Designing a minibinder against a Bacillaceae cupin domain-containing protein

The target, a cupin domain-containing protein from Bacillaceae: MENYEISMFRKTRDKGFAKVDFFKDGFTNGFLLNFLPKQMMPEHYHPSSQLFFHVLQGGGTFISDGKQTEIREGTIIHVHGTEKIGFVNANEDTTIYVIRCLIEE

The starting binder: NSELYKELLAFLIERVEMYVGDPEIQKLAKTYKEELKNPDNFTKEELKKGIREILSVVEKHGSPDLAHMIKSALKYVENGDEEKLEQYLLAIQ

Modelled complex:
């Protein structure tokens, strides 16, 4: 059994969003996405994967295949690797907990 | 920024090797892994050439998801500044 404290992974960067892994193996990646006000995560794909995003603090605009959804503390977003995803932070610190799972065929 | 360009190309090669068993991609990967060990400066044009070669093979044999990622990487290299490219590389890892 492994346990993690979120506070140890809530690290930010002045020159763009931060991604801080707390777990990574060949199939599963657990990480935090940490945003200062108005930072963003550029649109991208995660091939052969599915992802769960859980907003722990703050909020902003989640983008999937060009569709914009406002998310806030408590929101969970589930996406597949066929979707082009991004995020634009609002005017506060935002922390998003993410699990990425590889989908093998 | 030679280090950033090498890092992006290395990542893309690794991802494609995981999902594409085609001998053409294995040959291409061997070539670029050797080139990436070279201490000489790695240019933006060399990066673009490498990505285009990878995309050509992936479109023939890879999944649509993988092709989309490779196309997006090329677009960021062609249109982005280096800070945006660094953020893109962080996002896809």
């Amino acid at each position: 059994m492994e346990n993690y404290e979120i506070s140890m992974f809530r690290k930010t960067r002045d020159k763009g969003f931060a991604k801080v892994d707390f777990f990574k193996d060949g199939f599963t990646n657990g990480f935090l996405l940490n945003f200062l006000p108005k930072q963003m995560m550029p649109e991208h794909y995660h091939p052969s994967s599915q992802l769960f995003f859980h907003v722990l603090q703050g909020g902003g605009t989640f983008i999937s295949d060009g569709k914009q959804t406002e998310i806030r503390e408590g929101t969970i977003i589930h996406v597949h690797g066929t979707e082009k995803i991004g995020f634009v932070n609002a005017n506060e610190d935002t922390t998003i907990y993410v699990i990425r799972c590889l989908i093998e065929e | 920024n030679s280090e950033l360009y090498k890092e992006l190309l290395a990542f893309l090669i690794e991802r494609v090797e995981m999902y594409v068993g085609d001998p053409e991609i294995q040959k291409l990967a061997k070539t670029y892994k050797e080139e990436l060990k070279n201490p000489d400066n790695f240019t933006k044009e060399e990066l673009k050439k490498g990505i285009r070669e990878i995309l050509s093979v992936v479109e023939k044999h890879g999944s649509p998801d993988l092709a989309h990622m490779i196309k997006s990487a090329l677009k960021y290299v062609e249109n982005g500044d280096e800070e945006k490219l660094e953020q893109y590389l962080l996002a896809i890892q």

Nothing was measured in a lab, so all structures and effects described here are computer predictions.

1. The first variant combined R15K and A91N. Binder R15 had hydrogen-bonded to the backbone of target P47, while A91 rested on target P42 and H44 and made backbone hydrogen bonds to H44 and H46. Set against the parent (the best design so far, here the start), its predicted binding was far inferior. No reliable binding pose emerged. Asparagine may have crowded the alanine's site, though R15K could also have been responsible.

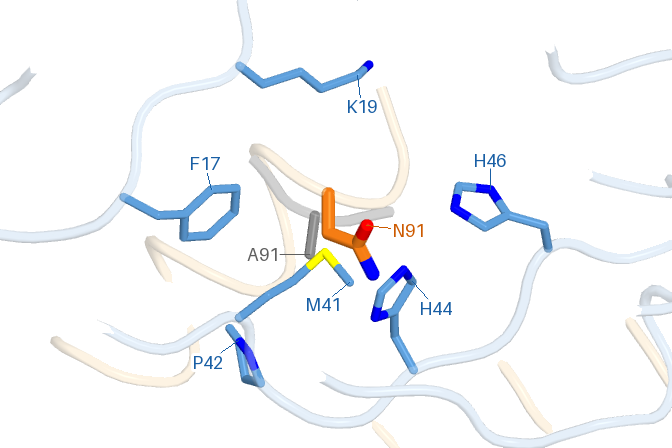
A91N laid onto the parent's pose near target P42, H44 and H46, with the old side chain gray, the new one orange and target residues blue. The close-ups each come from a single predicted structure, whose polar contacts are dashed; the discussion ignores those that don't recur across predictions.

2. E86K and Q87E changed neighbors in binder helix 5. E86 had formed a salt bridge with target R13, and Q87 had touched target G16, F17 and P42 and hydrogen-bonded to the F17 backbone. In silico, the pair lowered affinity. K86 found no lasting partner and E87 kept only P42. Reversing the charge opposite an arginine and losing the backbone bond were both plausible costs.

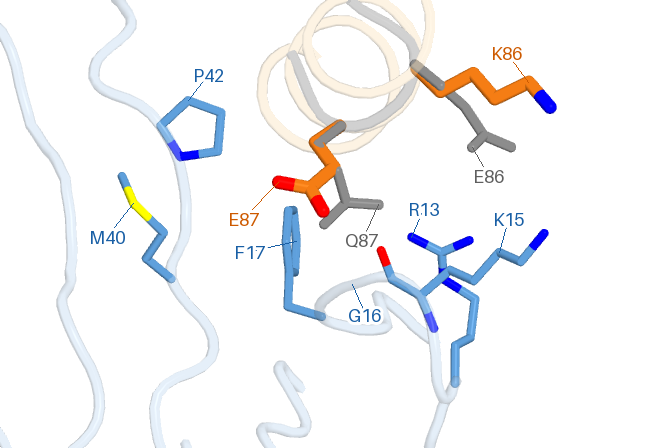
Q87E and E86K with target R13, G16, F17 and P42.

3. E83L came with A91F. Binder E83 had only grazed target K15, whereas A91 lay against target P42 and H44. The predicted interaction suffered badly, and the binder could not be placed with confidence. Since E83 had contributed little contact, the bulky ring at 91 was the likelier cause.

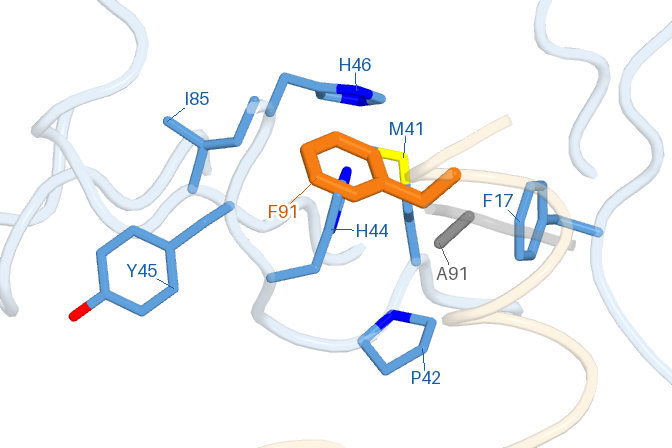
A91F laid onto the parent's pose, with target M41, P42, H44 and H46.

4. Next were A91V and Q93D. Besides A91's contacts with target P42, H44 and H46, these involved the binder's last residue, whose backbone hydrogen-bonded to target K19. Compared with the parent, computed binding was much weaker, with no dependable pose. Valine branches right beside the backbone and may have obstructed its hydrogen bonds, but the added charge at 93 was not tested separately.

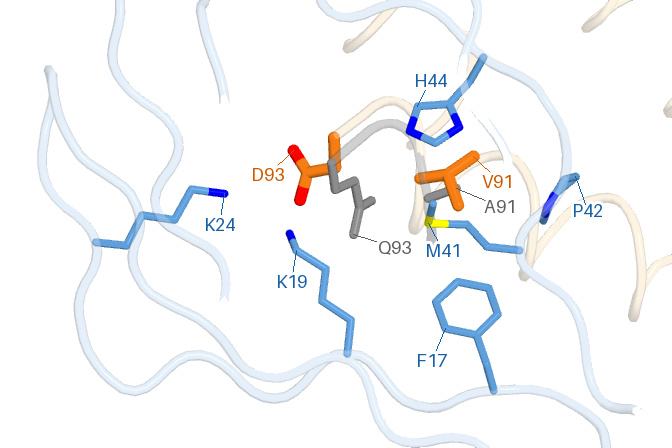
A91V and Q93D with target K19, K24, P42 and H44.

5. R15Y and A91W put aromatic rings in place of the binder arginine that bonded to target P47 and the alanine beside target H44. In silico, affinity dropped sharply, and again no convincing complex formed. Tryptophan was probably too large for a site where the two backbones came so close.

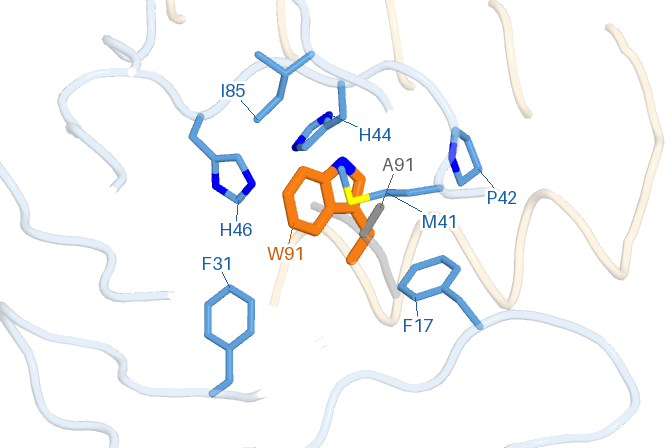
A91W with target F17, M41, P42, H44 and H46.

6. Y19F in binder helix 1 was paired with D65Q in helix 4. Y19 had touched target S48, and D65 had lain on target P47 and T82. The modelled interaction benefited, and this variant became the parent. F19 reached target P47 and L102 as well as S48, while Q65 added target Y45, although binder Y76 and Q87 lost some contacts around target P42. Removing a hydroxyl and a negative charge may have suited this partly nonpolar surface, but neither replacement could be credited alone.

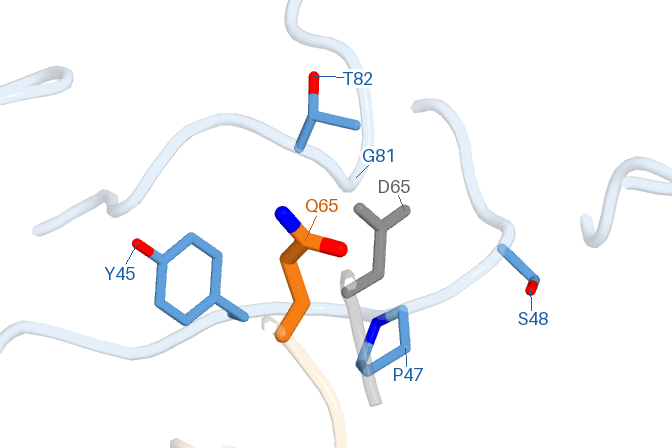
D65Q with target Y45, P47, S48 and T82.

7. This variant carried H68R and Q87A. Binder H68 had leaned on target Y45, and Q87 had contacted target G16 and F17, including the F17 backbone. Its predicted binding was inferior to the parent's. R68 still touched Y45, though binder Q65 no longer did, and A87 reached only target P42. Alanine has no side-chain amide to make the backbone bond, which probably contributed.

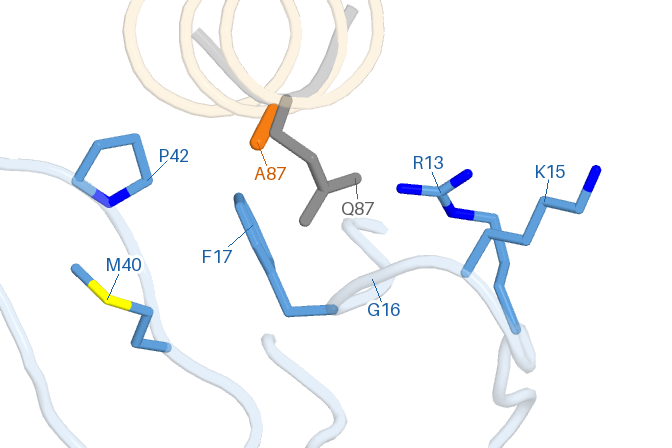
Q87A with target G16, F17 and P42.

8. R15I was combined with A91F. In this parent, binder R15 sat near the like charges of target K24 and R100, and A91 touched target M41, P42 and H44. In silico, the replacements greatly lowered affinity. I15 had no persistent contact, and binder F19 lost target P47. F91 kept its backbone bonds and even added target F17, so the contacts did not readily explain a loss this large.

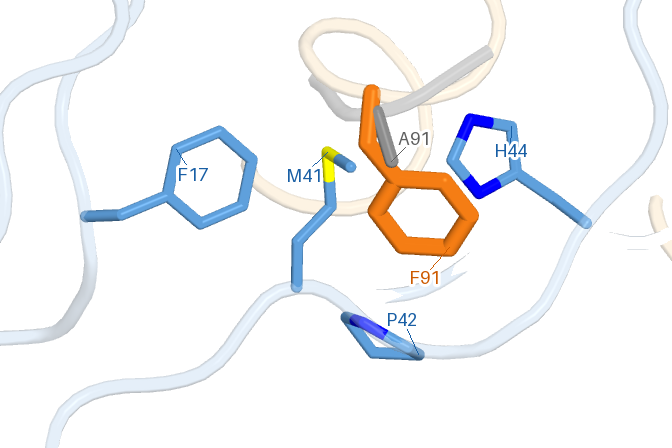
A91F with target F17, M41, P42 and H44.

9. M69F and Q87Y replaced the binder methionine resting on target P47 and the glutamine bonded to target F17. The computed interaction suffered heavily, leaving no trustworthy pose. Tyrosine may have fitted poorly against the G16 and F17 backbone, but either new ring could have been the obstacle.

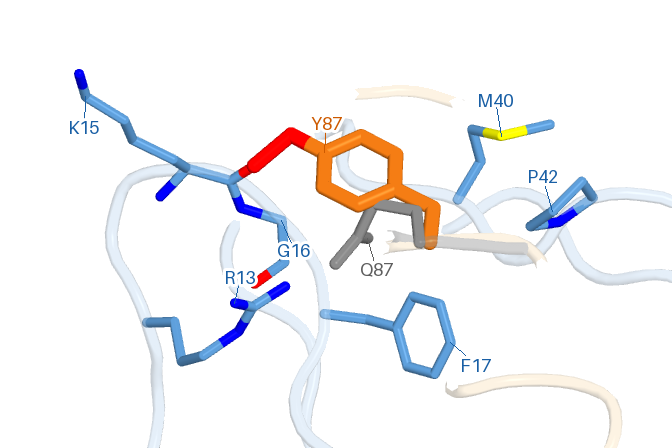
Q87Y with target G16, F17 and P42.

10. Q65Y came with A91T. Binder Q65 had spanned target Y45, P47 and T82, and A91 had bonded to the backbone at target H44 and H46. Against the parent, predicted binding was far poorer. Y65 kept the same partners, but T91 held only H44. The binder also lost the E86 salt bridge to target R13 and the L90 contact with target F17, suggesting that the branched threonine had displaced helix 5.

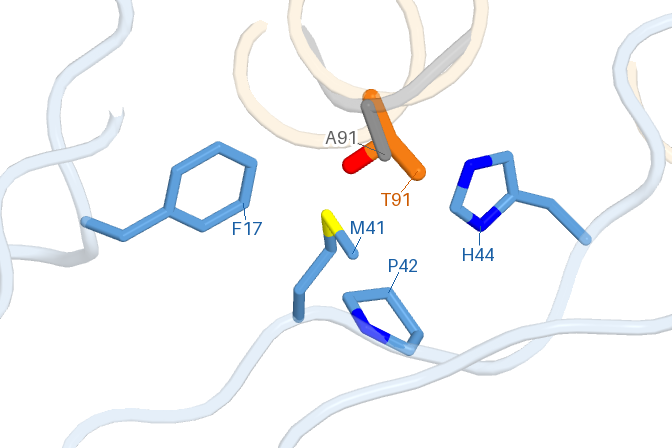
A91T with target F17, M41, P42 and H44.

11. Q65L and Q87E replaced two binder glutamines, one lying on target Y45, P47 and T82, the other on target G16 and F17. In silico, affinity fell steeply. L65 retained its partners, while E87 touched only target P42, as in variant 2. Glutamate cannot donate a hydrogen bond as glutamine does, a likely reason for losing F17. Binder F19 and L66 also lost contacts, so leucine may have added to the damage.

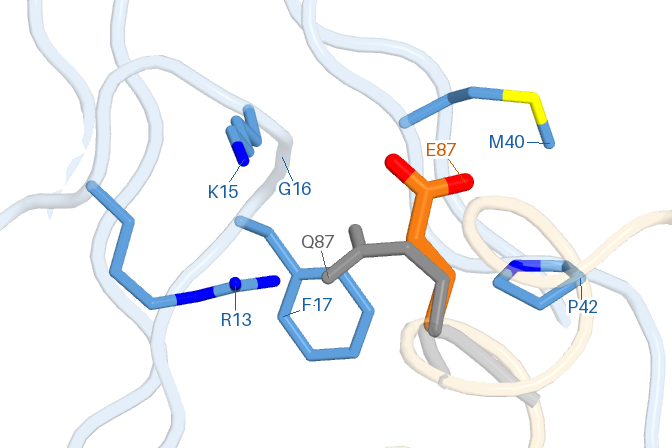
Q87E with target G16, F17 and P42.

12. L90I and I92W flanked binder A91. L90 had covered target F17 and K19, and I92 had rested on target H44. The predicted interaction suffered greatly. I90 kept only F17, W92 merely brushed H44 and its surroundings, and binder F19, Q65 and L66 all came off target P47. Altered shapes at the end of helix 5 seemed to have shifted the binder more widely.

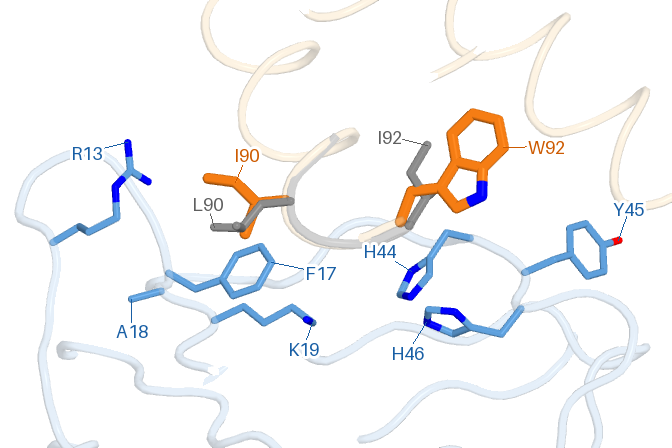
L90I and I92W with target F17, K19, H44 and H46.

13. H68N and M69F changed adjacent helix 4 residues of the binder, which had touched target Y45 and P47 respectively. This variant's computed binding was superior, and it became the parent. N68 stayed on Y45, F69 covered both Y45 and P47, and binder S72 joined them on Y45. Binder Q65 left Y45, gaining target G81 and a hydrogen bond to the S48 backbone. Aromatic rings pack well against tyrosine and proline, and the smaller N68 may have made room. The result also pointed toward Q87Y as the problem in variant 9, though H68N complicated that comparison.

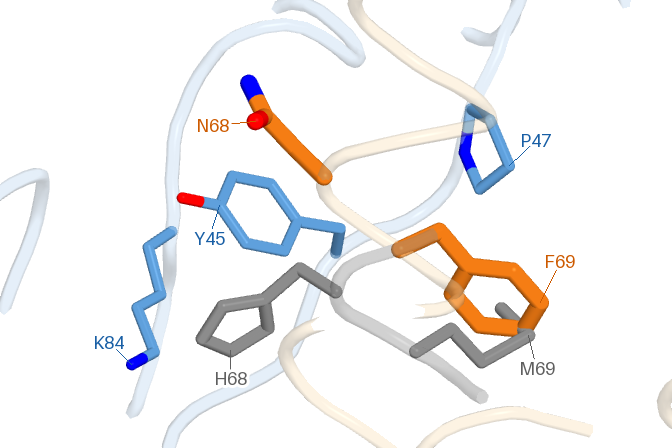
M69F and H68N with target Y45 and P47.

14. F19R was tried with N79A. Binder F19 had contacted target P47, S48 and L102, while N79 had no regular target partner. In silico, the pair raised affinity, and both replacements were carried forward. R19 touched only S48, and A79 stayed off the target. Elsewhere, binder S63 gained a hydrogen bond to target E105, which Q65 also reached. The benefit may have been indirect, since contacts at the replaced positions did not account for it.

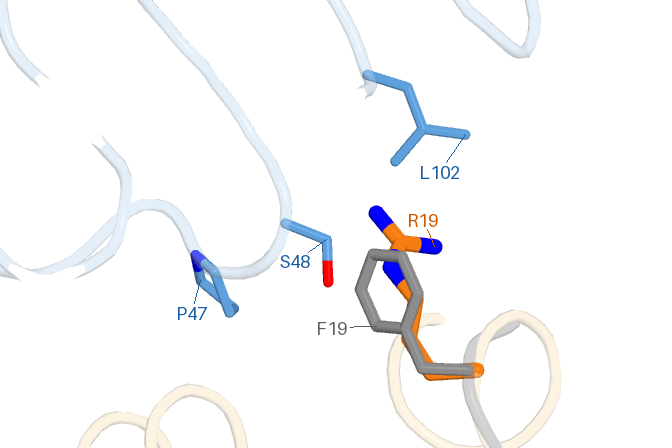
F19R with target P47, S48 and L102.

15. E3K and V16P lay in binder helix 1, where neither original residue had a consistent target contact. The modelled interaction suffered severely. The new residues made no such contact either, but binder S63 and Q65 lost target E105, and Q65 also lost target T82. Proline lacks the backbone NH that a helix needs, so it probably distorted helix 1 and disturbed the neighboring interface.

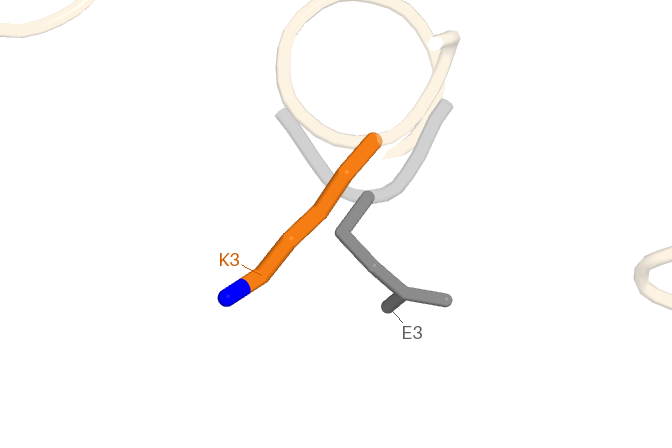
E3K, with no target residue close enough to be drawn.

16. V16P was then paired with Q93S. Binder V16 was off the interface, while the Q93 backbone now hydrogen-bonded to target K24 and R100. Predicted binding was far below the parent's. S93 only skimmed target K19, K24 and N29, binder S63 again lost target E105, and Q65 left target P47 and G81. The shared proline was the natural suspect, although the lost terminal bonds may also have mattered.

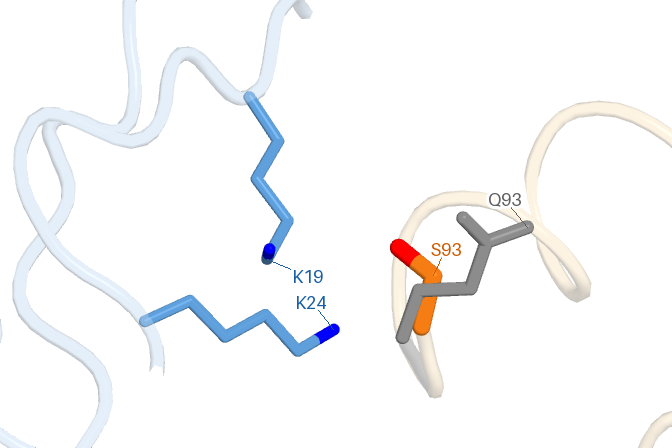
Q93S with target K19 and K24.

17. P64K came with K84I. Binder P64 had no stable target contact, and K84 lay against target P42. In silico, affinity was essentially unaltered, so the parent was kept. K64 found no partner and I84 made only slight contact with P42, suggesting that neither position carried much of the interface.

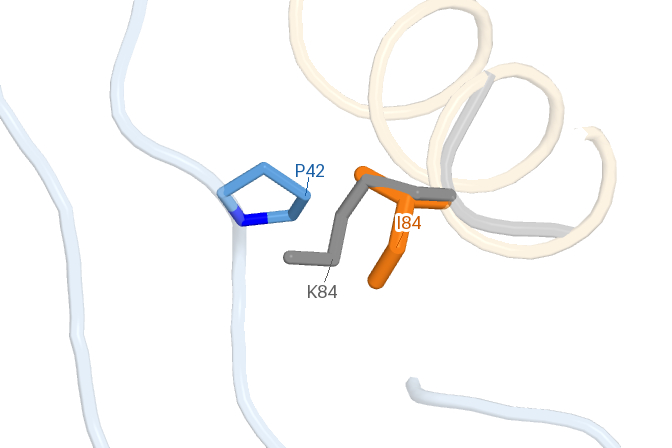
K84I with target P42.

The best design overall was variant 14, which had a confidently modelled interface and far better predicted binding than the start. It carried Y19R (by way of F19), D65Q, H68N, M69F and N79A.

Its sequence: NSELYKELLAFLIERVEMRVGDPEIQKLAKTYKEELKNPDNFTKEELKKGIREILSVVEKHGSPQLANFIKSALKYVEAGDEEKLEQYLLAIQ

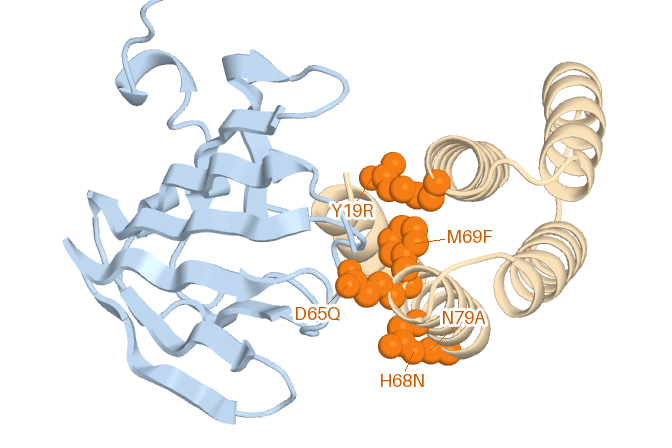
The final complex, with the target pale blue, the binder pale orange and side chains that differ from the start as orange spheres.

The predictions favored a binder that followed the target's M41 to S48 loop with two helices. On helix 5, they favored alanine at 91, with backbone bonds to target H44 and H46, flanked by L90 on target F17 and K19 and I92 on H44. They also favored an acid at 86 opposite target R13, and glutamine at 87, although its F17 bond was absent from the final model. On helix 4, the preferred set was an aromatic at 69 over target Y45 and P47, a small polar neighbor at 68, and glutamine at 65 bonding to the S48 backbone. Arginine at 19 accompanied a gain, while R15 stayed despite nearby positive charges and was never replaced without A91.

The predictions argued against larger residues at 91, reshaping 90 and 92, acidic, small or aromatic replacements at 87, lysine at 86, and proline within helix 1. Every variant changed two residues, so these single-position preferences remain inferences.